Review of a minibinder against an AcrR family transcriptional regulator

The binder covers a mostly helical surface on an AcrR family transcriptional regulator from Microbacteriaceae. The site takes in two helices joined by a short turn, along with the end of another helix farther along the chain. The binder is a 73-residue miniprotein with three helices.

Target sequence: MHYVTNSATPSTREQRREKTAARLTTASRRLTAERGLSGFTVEELCSEVGVSRRTFFNYFPSKEEAVLGVDEADEGQRLAERFLALGSRGWPAVIDDLVDLAREHVRTDDLGLAERADLHAAIMREPRLLARFLGQTQDRERGLIELVALREGVGTDDPRARTAVHIVFVLLRDASDRILAHGAVEEFDRALTASLDAARAVLAPSPSRKDTP

Starting binder sequence: SDEIEEFDELFSTFSPEELDTVRRYLSFLRKLFKRFFRAQAKENGSGELTPEQQEMLDFMRQLKRILDEAMNR

All structures here are computer models, and every effect on binding is predicted from those models rather than measured. Each variant is made from, and compared with, the best design so far, called the template.

The first variant is Phe59Asp, in the binder's third helix, where the phenylalanine rests against target Met124. Swapping in aspartate is predicted to leave a far weaker binder. The variant cannot be placed reliably on the target, so its contacts are unknown. A short, charged side chain is probably a poor partner for methionine, and losing the ring may also disturb the packing of the binder's own helices.

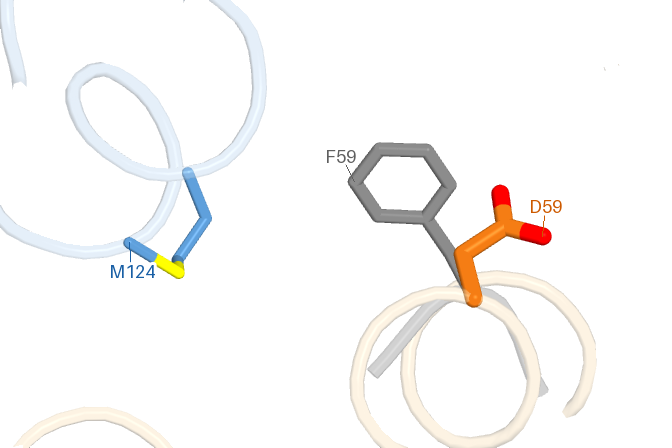
Phe59Asp laid onto the template's pose near target Met124, with the old side chain gray, the new one orange and the target blue. Here and below, any dashes link polar atoms that lie close in one sampled model; the text goes by what most predictions agree on, which may be fewer bonds.

Glu6Tyr changes a residue in the binder's first helix that only grazes target Pro127. Grafting it onto the template greatly loosens the predicted grip, and no dependable model of the complex emerges. Losing so slight a contact does not explain so large an effect. One possibility is that a bulky, neutral ring sits badly between the target's charged Glu126 and Arg128.

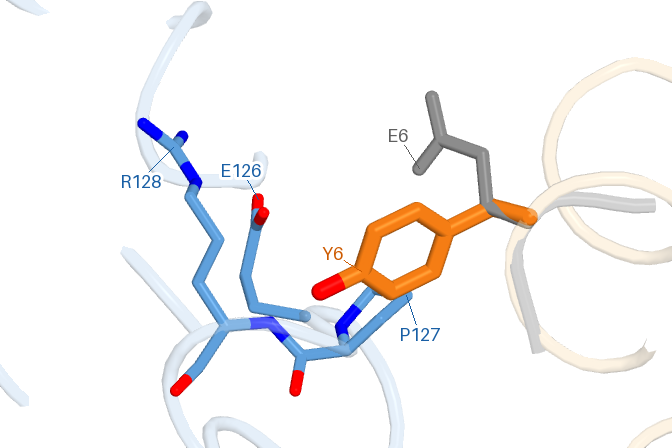
Glu6Tyr laid onto the template's pose, with target Glu126, Pro127 and Arg128.

Phe14Tyr adds a hydroxyl to a ring that lies in the loop after the binder's first helix and touches target Leu134. As a result, computed affinity decreases. The bound arrangement is uncertain, but the hydroxyl may add length and polarity where the leucine offers nothing to hydrogen bond with.

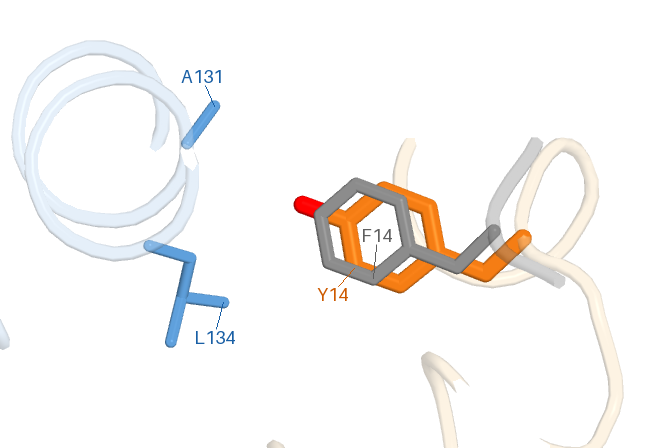
Phe14Tyr beside target Ala131 and Leu134.

Phe7Pro replaces a ring in the binder's first helix that lies across target Met124, Pro127 and Leu130. With proline swapped in, the design is expected to bind far more weakly, and the model finds no convincing way to seat it. Proline covers much less nonpolar surface and lacks the backbone NH that a helix uses for hydrogen bonding. Either could account for the loss.

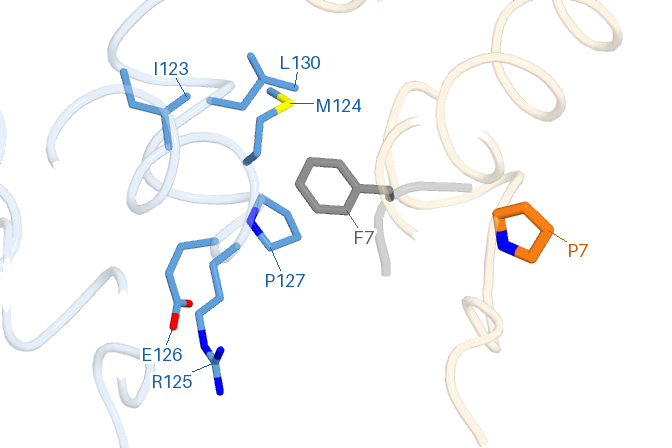
Phe7Pro laid onto the template's pose, with target Met124, Pro127, Leu130 and their neighbors.

Tyr25Phe removes a hydroxyl from the binder's second helix. The tyrosine hydrogen bonds to target His120 while its ring nestles among His120, Ile123, Leu130 and Phe133. On the template, this mutation sharply loosens the modelled grip. No trustworthy placement remains, but since the ring is kept, the likely cause is the lost hydrogen bond. Such a bond within a nonpolar patch can help fix the register of an interface.

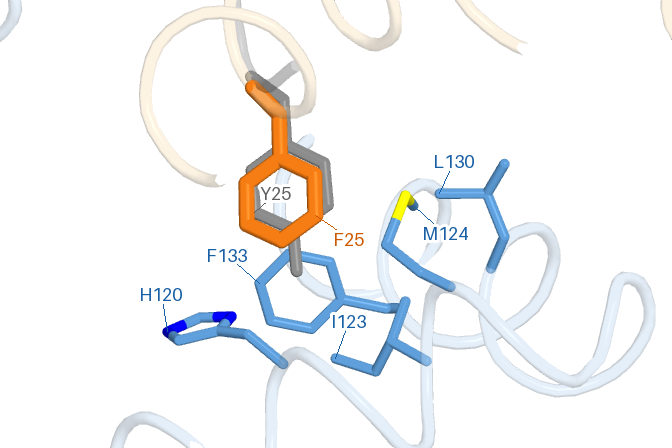
Tyr25Phe laid onto the template's pose, among target His120, Ile123, Leu130 and Phe133.

One helical turn along, Leu29Tyr alters a binder residue that contacts target His120 and Met124. Predicted affinity falls as a result. The new contacts cannot be read with confidence, though a long, rigid ring plausibly crowds a space that leucine already fills.

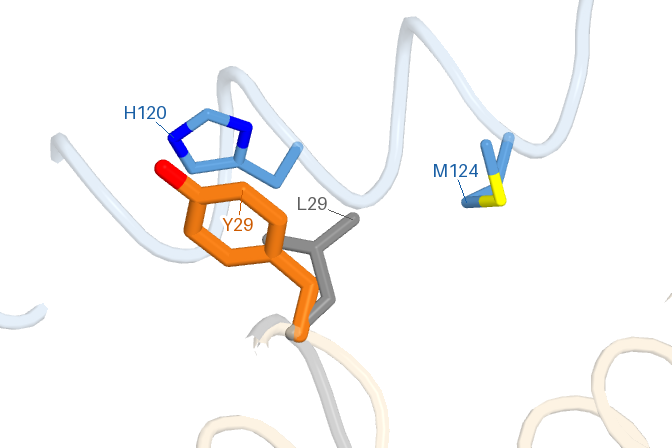
Leu29Tyr next to target His120 and Met124.

Phe14Leu returns to the binder loop, where the ring meets target Leu134. Swapping in leucine yields a stronger predicted binder, and this variant becomes the template. Leu14 touches the same target residue, so no new partner explains the gain. Taken with the tyrosine result, it suggests that a compact, wholly nonpolar side chain fits here more comfortably than an aromatic one.

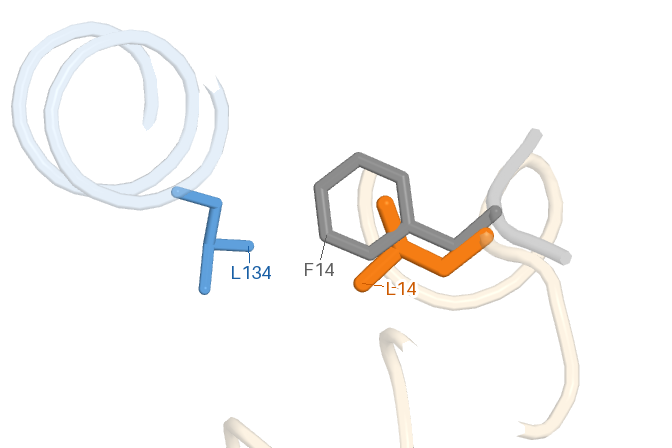
Phe14Leu against target Leu134.

Arg35Asp reverses a charge late in the binder's second helix. The arginine lies against target Leu180 and Gly183 and donates a hydrogen bond to the Gly183 backbone. Grafting aspartate onto the template leaves the computed grip far looser, with no well-defined complex. This position faces the C-terminal end of a target helix, where exposed carbonyl oxygens would be expected to disfavor a negative charge.

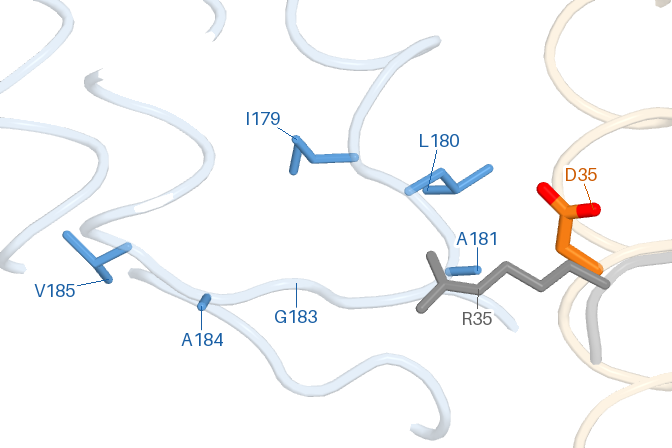
Arg35Asp near target Leu180, Ala181 and Gly183.

Glu6Arg reverses a charge in the binder's first helix, where the template's glutamate now rests on target Pro127. As a result, predicted affinity increases, and the mutation is carried forward with Phe14Leu. Arg6 keeps the proline contact and forms a salt bridge with target Glu126, while elsewhere binder Leu32 loses touch with target Arg116. Replacing a like charge with an opposite one beside Glu126 probably supplies the gain, a pairing that tyrosine cannot offer.

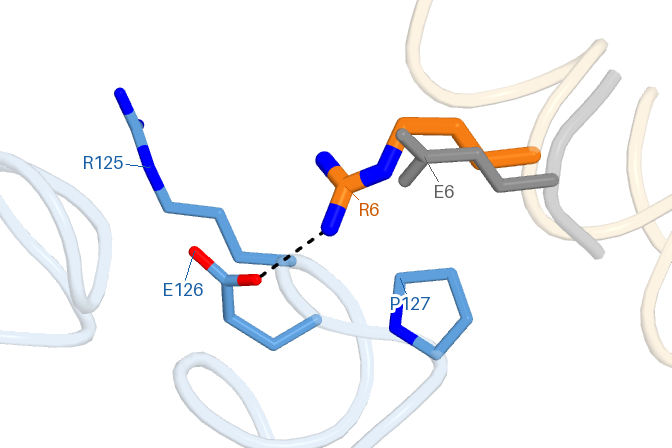
Glu6Arg with target Arg125, Glu126 and Pro127.

Phe33Ser changes a ring in the binder's second helix that covers target Ala117, His120 and Ala121. The swap is predicted to make a much weaker binder, whose position on the target is unresolved. Alanines leave a shallow, nonpolar surface that a large side chain can reach, and serine is presumably too short and too polar to cover it.

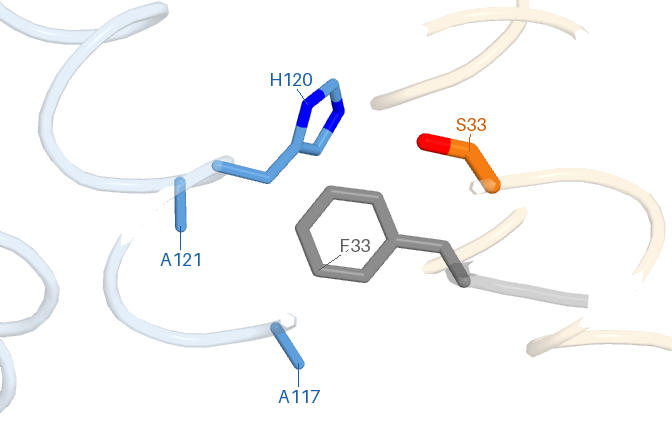
Phe33Ser opposite target Ala117, His120 and Ala121.

Lys31Glu, in the same binder helix, replaces a lysine that leans on target Leu180. Adding it to the template loosens the predicted grip. Glu31 makes no consistent contact with the target. The lysine forms a salt bridge with target Asp177 in the starting model, so a glutamate here may be repelled by that acid, besides offering less hydrocarbon to Leu180.

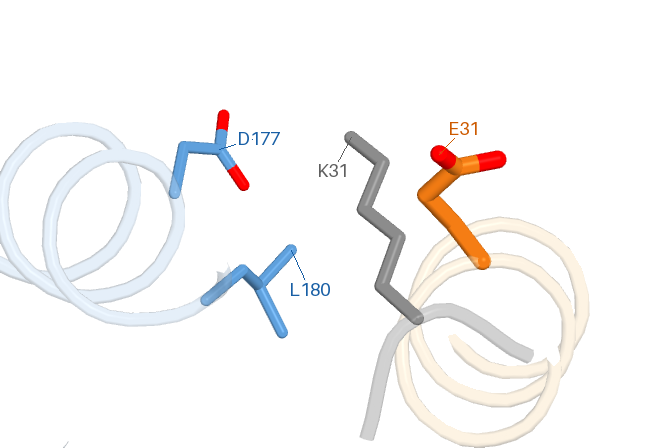
Lys31Glu near target Asp177 and Leu180.

Leu32Phe enlarges the next binder residue, which in the template touches only target His120. As a result, computed affinity rises greatly, and this variant becomes the template. Phe32 keeps His120 and reaches Leu113, Arg116 and Ala117 on the same target helix, as well as Leu180 and Ala181 across from it. The ring appears to fill a gap between these two segments that leucine leaves partly empty. Elsewhere, binder Phe7 gains contact with target Arg125 and Glu126, and binder Phe36 loses target Ala114.

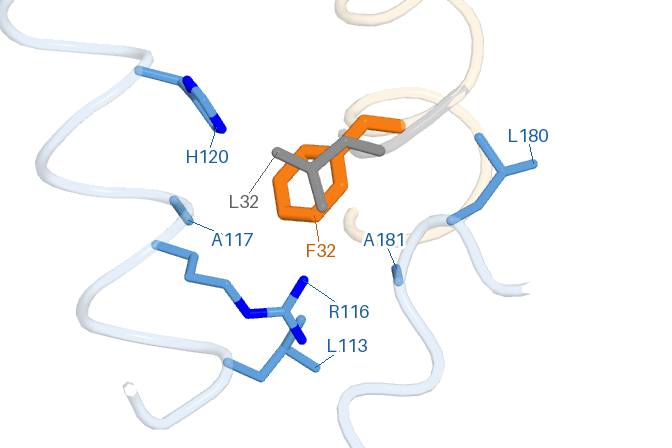
Leu32Phe among target Leu113, Arg116, Ala117, His120, Leu180 and Ala181.

Arg35Ala shortens the binder arginine, which in this template lies along target Leu180 and Ala181 and hydrogen bonds to His182. Swapping in alanine is expected to leave about as good a binder, and the template keeps arginine. Ala35 retains only the Leu180 contact. Among other shifts, binder Lys31 trades Leu180 for a salt bridge with target Asp177, and binder Glu18 loses a hydrogen bond to target Gln138. Arginine seems dispensable, at least with Phe32 present, so the aspartate penalty more likely comes from introducing the acid than from removing the base.

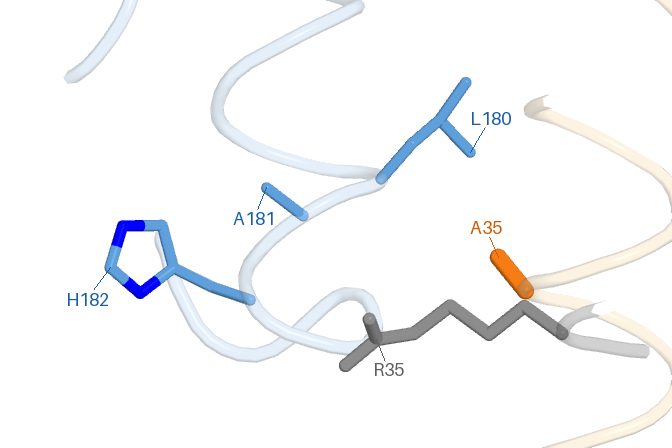
Arg35Ala beside target Leu180, Ala181 and His182.

Phe28Tyr adds a hydroxyl to a ring in the binder's second helix that sits over target Ser176, Asp177 and Leu180. Grafting it onto the template leaves the predicted grip essentially unchanged, and it is not carried forward. Tyr28 meets the same residues and adds no hydrogen bond to the target, which suggests that the ring does the work and the hydroxyl is merely tolerated.

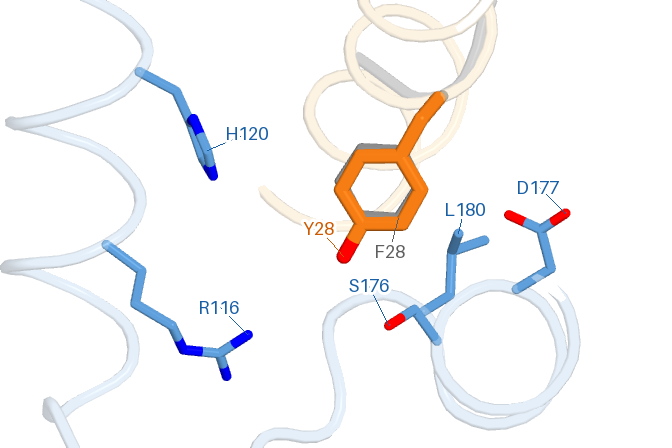
Phe28Tyr with target Arg116, His120, Ser176, Asp177 and Leu180.

Thr21Leu, early in the binder's second helix, replaces a threonine that touches target Leu134. With this mutation, computed affinity roughly holds, and the template keeps threonine. Leu21 reaches target Thr137 as well as Leu134. Other contacts shift in both directions: binder Lys31 pairs with target Asp177, for example, while binder Glu18 and Phe32 part from target Gln138 and Ala181 respectively. The gains and losses may simply cancel.

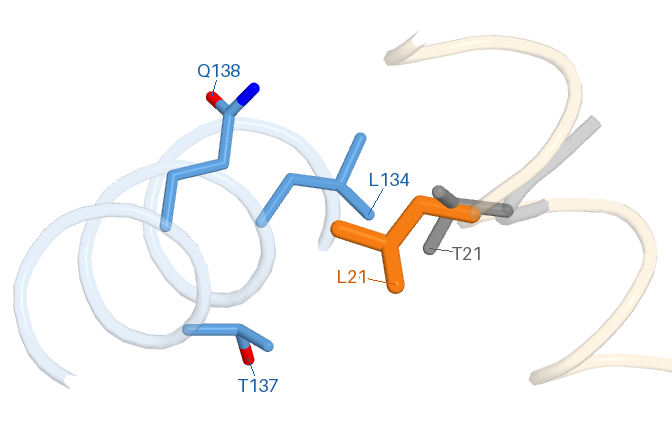
Thr21Leu near target Leu134, Thr137 and Gln138.

The best design overall is Glu6Arg/Phe14Leu/Leu32Phe. It is predicted to bind far better than the starting design, and its interface is modelled with confidence.

Final binder sequence: SDEIERFDELFSTLSPEELDTVRRYLSFLRKFFKRFFRAQAKENGSGELTPEQQEMLDFMRQLKRILDEAMNR

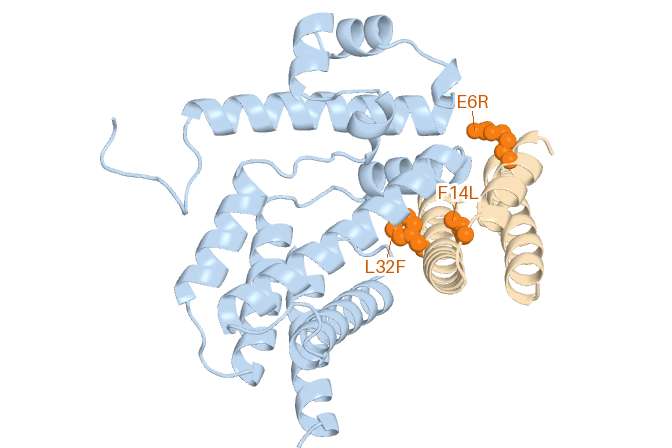
The whole final complex, with the target pale blue, the binder pale orange and the Glu6Arg/Phe14Leu/Leu32Phe side chains as orange spheres.

Against this target, the predictions favor a broad nonpolar face centered on the binder's second helix. They call for phenylalanine at binder position 32 to bridge the target's His120 helix and Leu180, phenylalanine at 33 over target Ala117 and Ala121, and tyrosine at 25 to hydrogen bond with target His120. Binder Phe7 extends this face over target Met124, Pro127 and Leu130. Binder Phe59 is also worth keeping, although it no longer touches the target in the final model and may serve the fold. Larger is not always better, since leucine is preferred to the aromatic residues tried at binder positions 14 and 29.

Around that core, the predictions favor arginine at binder position 6, opposite target Glu126. They tolerate leucine at binder position 21, tyrosine at 28 and alanine at 35, with no clear gain. They argue against acids at 31, 35 and 59, tyrosine at 6, 14 and 29, proline at 7, serine at 33, and removing the hydroxyl from Tyr25.